Substitutions in a minibinder against a Halarchaeum Tat signal sequence protein

The target was a Tat (twin-arginine translocation) pathway signal sequence protein from Halarchaeum, or possibly one domain of it: MDRRTFLARGAGLAGLCGLAGCLGASADAAPVLVASSDVDFDDAGALVVEAVVSNVEPDPYAATVVFGPEIDGGTRERTADVTLDPNSTRVVRATYDDVRRADAPSVTPHVSLRDVRRVRGQ

The starting design was a 68-residue minibinder: SEPDFSPSRIVRAFFRVYDKLRRRGQPERLERFGRTFVRRNRRNFEDFLRRDGRRYPEKRDFIRRVLQ

This is the structural model for those sequences.
Amino acid sequence: MDRRTFLARGAGLAGLCGLAGCLGASADAAPVLVASSDVDFDDAGALVVEAVVSNVEPDPYAATVVFGPEIDGGTRERTADVTLDPNSTRVVRATYDDVRRADAPSVTPHVSLRDVRRVRGQ
Amino acid sequence: SEPDFSPSRIVRAFFRVYDKLRRRGQPERLERFGRTFVRRNRRNFEDFLRRDGRRYPEKRDFIRRVLQ
């Protein structure tokens, strides 16, 4: 399953899908969802960005969770590769040891997914 | 030492998935996910039914049905 973030670039397949674009891989059909995201601070006072990620299919899936919190107007990207059992939910966290509550009065959690794929069995 | 979902977080996560799948017209996917997820977290959802179930009659009815 492809992620066609570049479909406006005029590739041959993009030409066939010019007006329709990437509608065939709509977000409505996505097998893995970010159900929620949140900001917390651990016992050491470090920023933790948390995501609840849900696989809503009967097959296992893998995905890359992309944490992109906005911290005082800047973005600090991190990624985590996860696998998700069928019909399951996981908590995935990113800890920013150099970001403390007093040093970052404004934090907005932004969490997305990329490279979502079904895990193949033998 | 690593905490699992809090009871309210587990129920909130289910509600977000429930609402997305209902809005997208995917009732078969919702049924499969709900049956597995709710049963895996039976205690959290039984607690929800006792304390807050009547505030969410549609989701209450779904949860009760999949716990049968």

Let us walk across the site. At one end, binder F5, in the N-terminal loop, rested against target strand residues V52, T89, R90 and V91, while binder R9 paired with target E50. Further along the binder's first helix, R16 and K20 met the target strand from V34 to S36. At the other end, binder L21, R29 and F33 gathered around target V56, and binder R24, Q26 and R29 hydrogen-bonded to the target backbone from A27 to A30. The second helix also brought binder T36, F37 and R40 alongside the target's N87 to T89 stretch.

All structures and effects on binding here were computed, not measured, and reflect how a prediction model judged the interface. Each trial made one substitution in the best design so far, which we will call the reference.

Trial 1. F33Y, in the binder's second helix, was predicted to leave binding about the same. Phenylalanine had leaned on target V56 and N87. Tyrosine kept both contacts, reached S88 and hydrogen-bonded to T89, while binder K20 picked up target A35. There was apparently room for a hydroxyl, though its new bond may only have repaid the cost of leaving water. The reference kept F33.

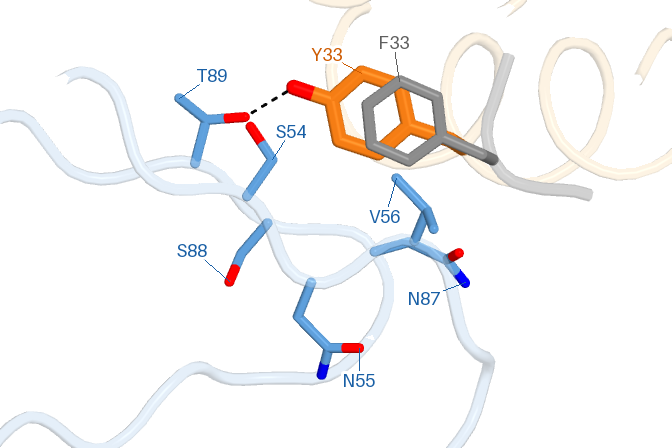
F33Y, with the old side chain in gray, the new one in orange and target residues, including V56, N87, S88 and T89, in blue. Throughout, dashed lines are the polar contacts of just the one model drawn; the description keeps to bonds found in a majority of the models.

Trial 2. F5W enlarged the aromatic side chain in the binder's N-terminal loop and made little difference to predicted binding. Phenylalanine had touched target V52, T89, R90 and V91, whereas tryptophan found no lasting partner. Elsewhere, binder R29 gained packing against target A29, and binder R16 lost it against A35. That the ring's contacts could go so cheaply suggests they had contributed little. F5 stayed.

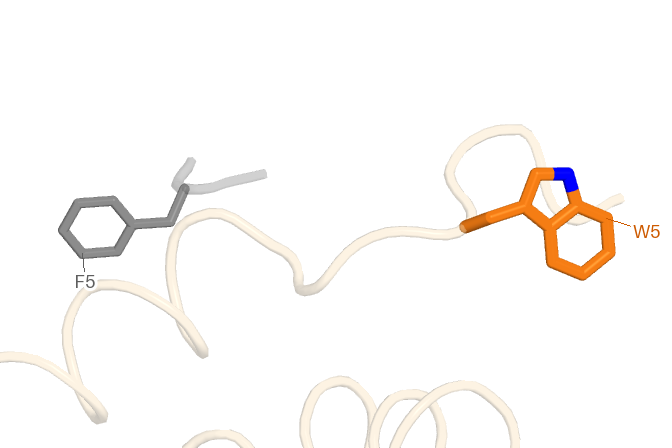
F5W, with the old binder laid onto the new pose and no target residue near enough to draw.

Trial 3. L21I, in the first helix, was predicted to diminish binding. Leucine had made a hydrophobic contact with target V56, and with isoleucine the binder could not be placed reliably. These side chains are the same size, but isoleucine branches closer to the backbone and favors helices less, so either shape or helix stability may have mattered. Leucine was retained.

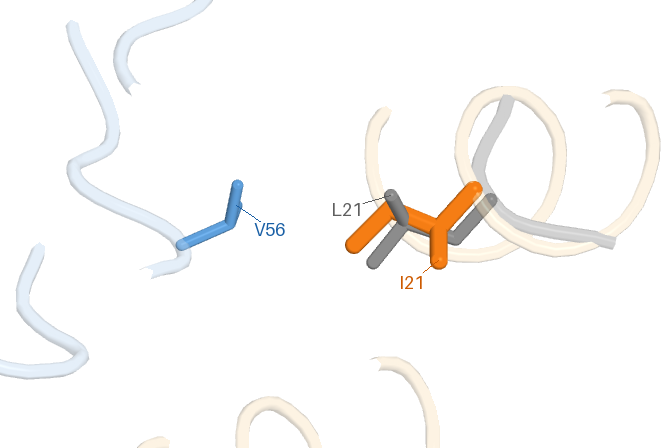
L21I beside target V56, with the variant laid onto the reference pose.

Trial 4. Predicted binding fell with R29S, in the second helix. Consider how much this arginine had done: it hydrogen-bonded to the backbone of target A29 and A30, lay against V56 and formed a salt bridge with E57. The variant's position on the target was uncertain, but a short, neutral serine probably could not span those partners. The substitution was dropped.

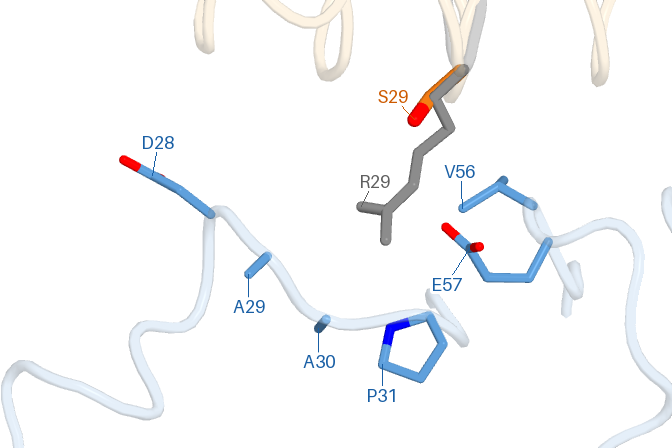
R29S overlaid on the reference pose, among target D28 to P31, V56 and E57.

Trial 5. R29L put a hydrophobic residue at the same position and was also expected to diminish binding. No dependable arrangement of the complex emerged. In principle, leucine could stand in for arginine's nonpolar stem against target V56, but its side chain offers neither a charge for E57 nor hydrogen bonds for A29 and A30. Nonpolar bulk alone seemed insufficient, and R29 remained.

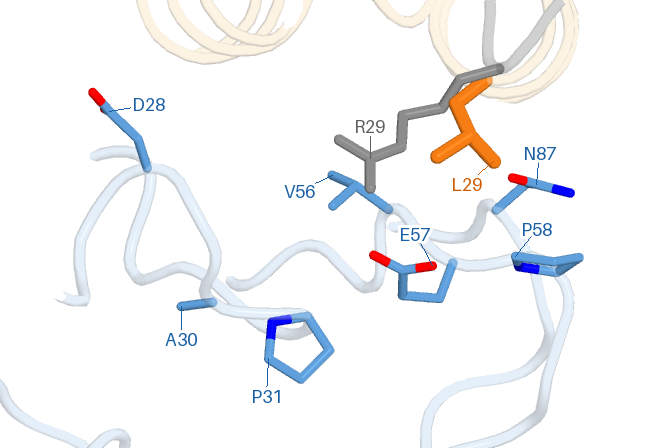
R29L with nearby target residues, including A30, V56, E57 and N87.

Trial 6. R40Y, further along the second helix, diminished predicted binding. Arginine had hydrogen-bonded to the backbone of N87 in a target loop, and the tyrosine variant gave no trustworthy binding geometry. A plausible reading is that a flexible arginine could reach that backbone where a rigid ring could not. The reference was unchanged.

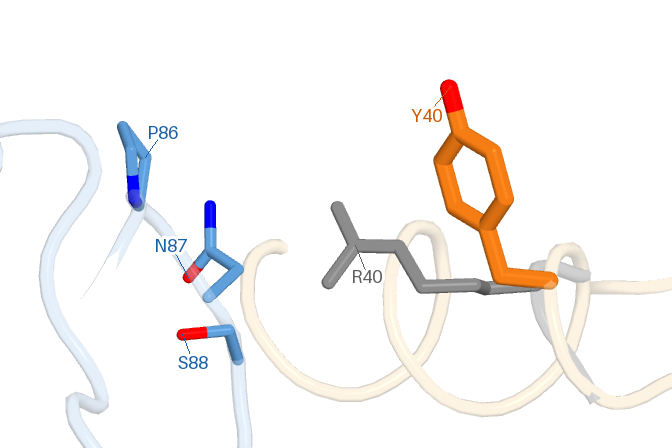
R40Y laid onto the reference pose, next to target P86, N87 and S88.

Trial 7. With R29N, binding was predicted to diminish. Asparagine can donate hydrogen bonds, as arginine had to target A29 and A30, but it is much shorter and carries no charge to pair with E57. The model left this variant's placement unresolved, so we can only infer that polarity without reach or charge was not enough. Arginine was kept.

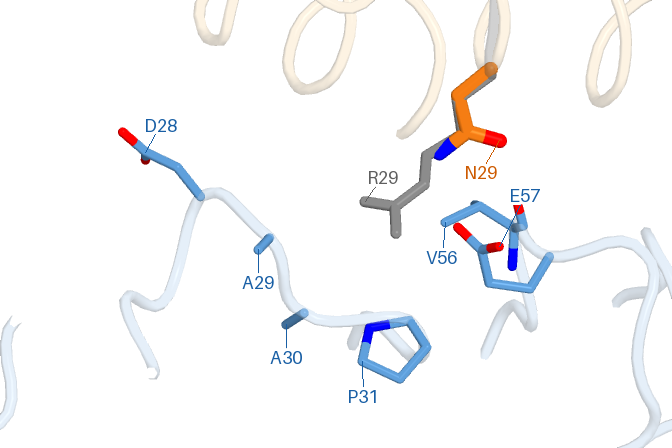
R29N on the reference pose, with target D28 to P31, V56 and E57.

Trial 8. R9Y, in the first helix, left computed binding essentially unchanged. Arginine had occupied a mixed environment, forming a salt bridge with target E50 while lying close to the positive R93. Tyrosine simply rested against E50. Giving up an attraction and a repulsion together may have balanced out, and the substitution was not adopted.

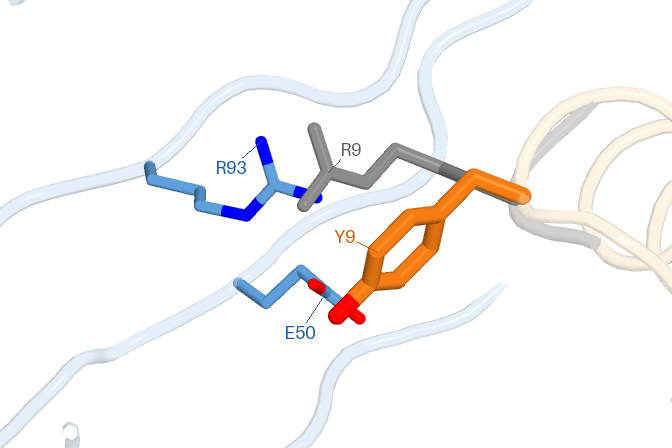
R9Y near target E50 and R93, with the old binder laid onto the new pose.

Trial 9. R9V was likewise predicted to have little effect on binding. The pairing with target E50 and the like-charge encounter with R93 both disappeared, and valine only grazed V91. Binder F5 also lost its contact with target V91. With three such different side chains faring alike, position 9 appeared to add little on balance. The reference kept R9.

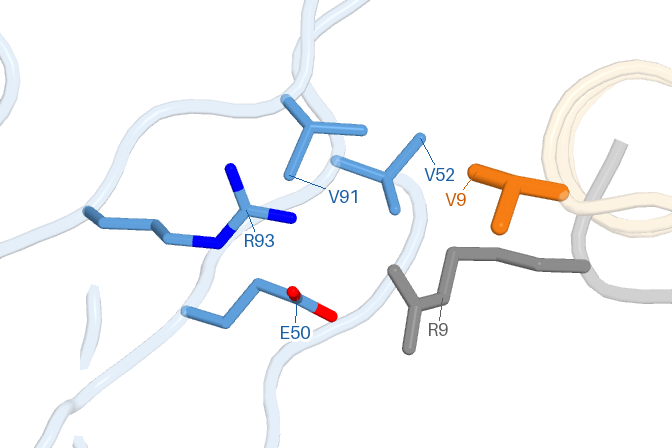
R9V with target E50, V52, V91 and R93.

Trial 10. The prediction for R16V, in the middle of the first helix, was diminished binding. Arginine had lain along target A35 and S36, a reminder that a charged residue can also supply packing surface. The valine variant could not be positioned with confidence. Its short, branched side chain may have fallen short of the strand or suited the helix less well, and it was set aside.

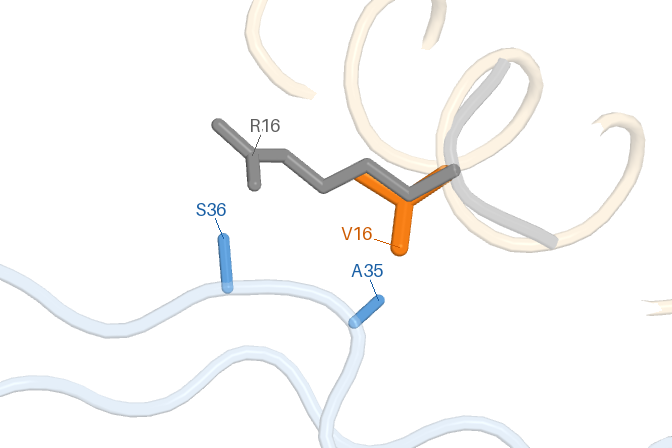
R16V overlaid on the reference pose, beside target A35 and S36.

Trial 11. Q26Y, in the loop between the binder's first two helices, was predicted to diminish binding. Glutamine had made a hydrogen bond to the backbone of target D28. No reliable picture of the tyrosine's contacts emerged, but a bulky ring may have been unable to reproduce that bond from this turn. Q26 was retained.

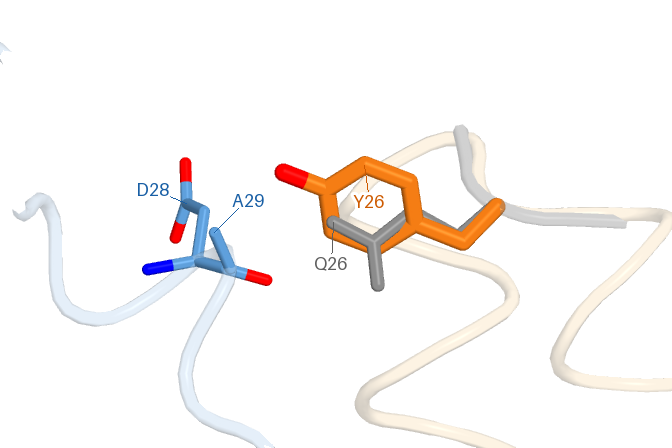
Q26Y laid onto the reference pose, near target D28 and A29.

Trial 12. D4G, in the N-terminal loop, was predicted to boost binding. Neither aspartate nor glycine touched the target consistently, and the neighboring binder F5 lost its packing against target V91, so the contacts did not explain the gain. Glycine may have let the loop adopt a more favorable shape, or removing a negative charge may have helped. This variant became the reference.

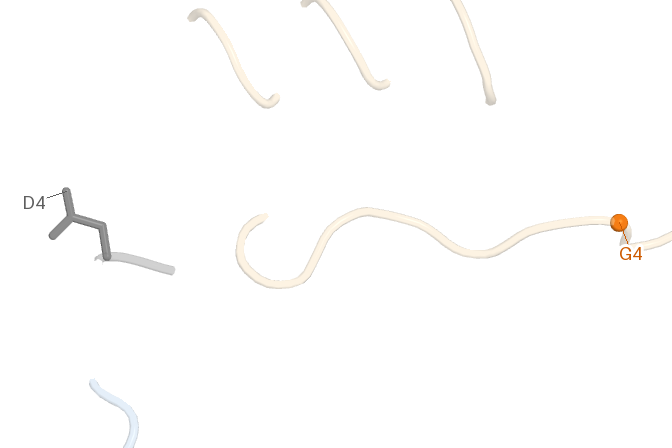
D4G, with the old binder laid onto the new pose and no target residue within drawing distance.

Trial 13. R40P sharply diminished predicted binding. In the new reference, this arginine hydrogen-bonded to the backbone of both target P86 and N87, whereas the proline variant had no well-defined placement. Proline cannot donate such bonds and also tends to break helices, so it may have disturbed the second helix as well. As with tyrosine, arginine was preferred and stayed.

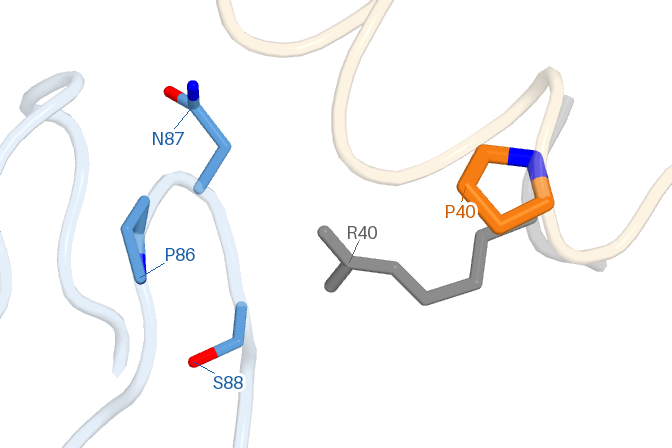
R40P on the reference pose, alongside target P86, N87 and S88.

Trial 14. R29K kept the positive charge and was predicted to diminish binding greatly. The model could not settle on a position for this binder. Lysine could in principle pair with target E57, but it lacks arginine's flat guanidinium group, which can spread hydrogen bonds over several partners. Taken with serine, leucine and asparagine, this suggested a need to engage target A29, A30, V56 and E57 together. R29 stayed in the reference.

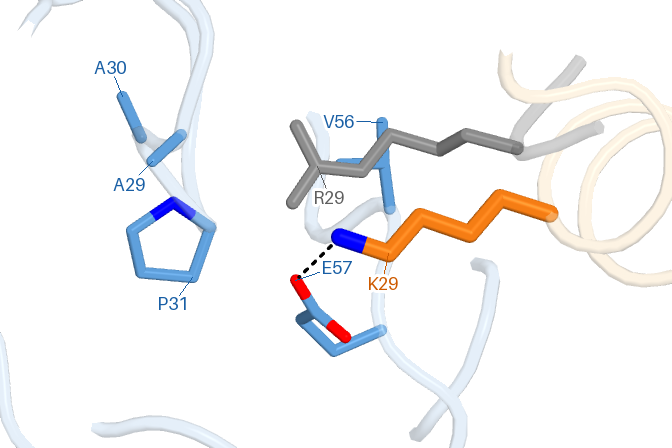
R29K among target A29, A30, P31, V56 and E57.

Trial 15. F5L, back in the N-terminal loop, boosted predicted binding. In the reference carrying G4, phenylalanine had no persistent contact with the target, while leucine settled against target T89 and V91. Notice what happened nearby: binder P3 now touched target R90 and made a backbone-to-backbone hydrogen bond with V91. Binder K20 also gained target A35, although binder F37 loosened from T89. Leucine, smaller than either aromatic residue tried here, may have let the loop lie closer to the strand. It joined D4G in the reference.

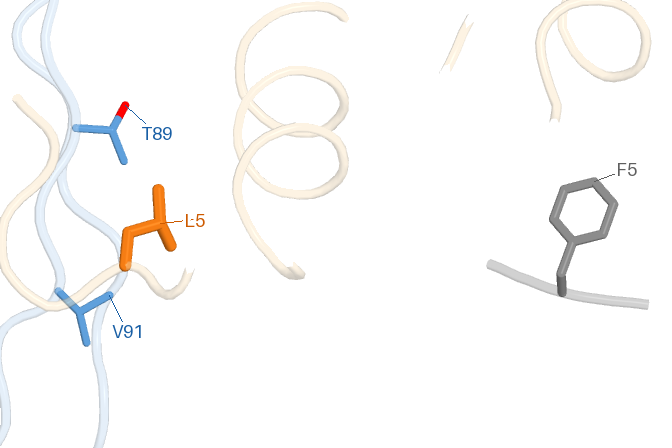
F5L beside target T89 and V91, with the old binder laid onto the new pose.

Trial 16. F37W, in the second helix, was expected to diminish binding. Phenylalanine had only brushed target N87 and T89, and tryptophan made fuller contact with S88 and T89. Binder A13 also reached target T89, and binder R40 hydrogen-bonded to S88. However, binder P3 lost both its packing against target R90 and its backbone bond with V91, and binder L5 lost T89. The larger ring seemed to gain its contacts at the expense of more valuable ones in the N-terminal loop. F37 was kept.

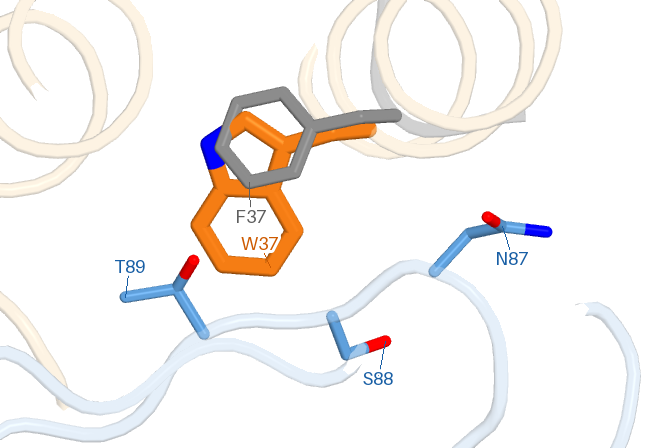
F37W with target N87, S88 and T89.

Trial 17. With P3E, in the N-terminal loop, the model predicted a boost in binding. Glutamate preserved proline's packing against target R90 and the backbone hydrogen bond with V91, and it added a salt bridge to R90. That charge pairing probably accounted for the gain, even though binder L5 lost its contact with target T89. The substitution was carried forward.

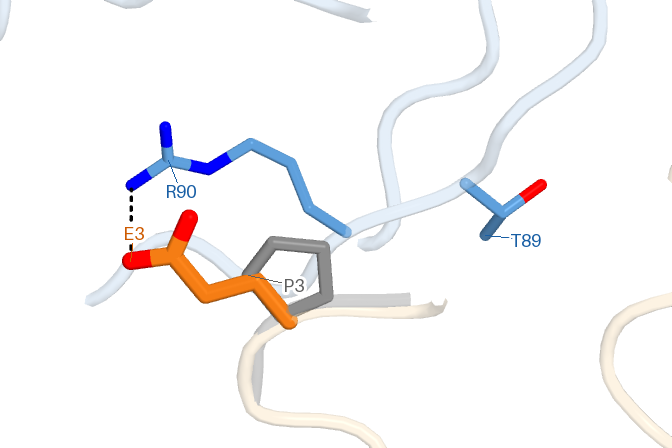
P3E next to target T89 and R90.

The best design overall therefore combined P3E, D4G and F5L: SEEGLSPSRIVRAFFRVYDKLRRRGQPERLERFGRTFVRRNRRNFEDFLRRDGRRYPEKRDFIRRVLQ

It was predicted to bind far better than the starting design, and its interface was modelled with confidence.

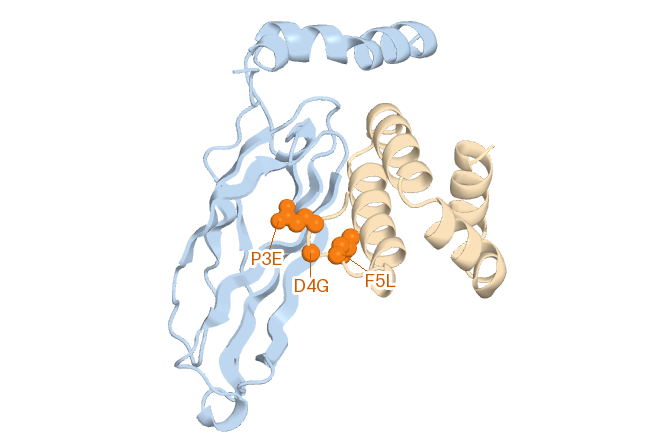
The whole final complex, with the target in pale blue, the binder in pale orange and the side chains that differ from the start as orange spheres.

So what did this target want from a binder? Along the target strand from T89 to V91, the predictions favored a closely fitting loop. That meant glutamate at binder position 3 to pair with target R90 while its backbone bonded to V91, glycine at position 4, and leucine rather than an aromatic ring at position 5. These substitutions were added in succession, so the later gains may have depended on the earlier ones.

Elsewhere, the predictions favored keeping long polar side chains that reached the target backbone: binder R29, for which even lysine was a poor replacement, along with Q26 and R40. They also favored binder R16 against target A35 and S36, and binder L21 against V56. Binder position 33 accepted phenylalanine or tyrosine, and position 9 tolerated charged, aromatic and small nonpolar side chains. The changes to avoid, by these predictions, were replacing R29, putting valine at 16 or isoleucine at 21, introducing tyrosine at 26 or 40 or proline at 40, and enlarging F37 to tryptophan, which appeared to compete with the binder's own loop for the target strand.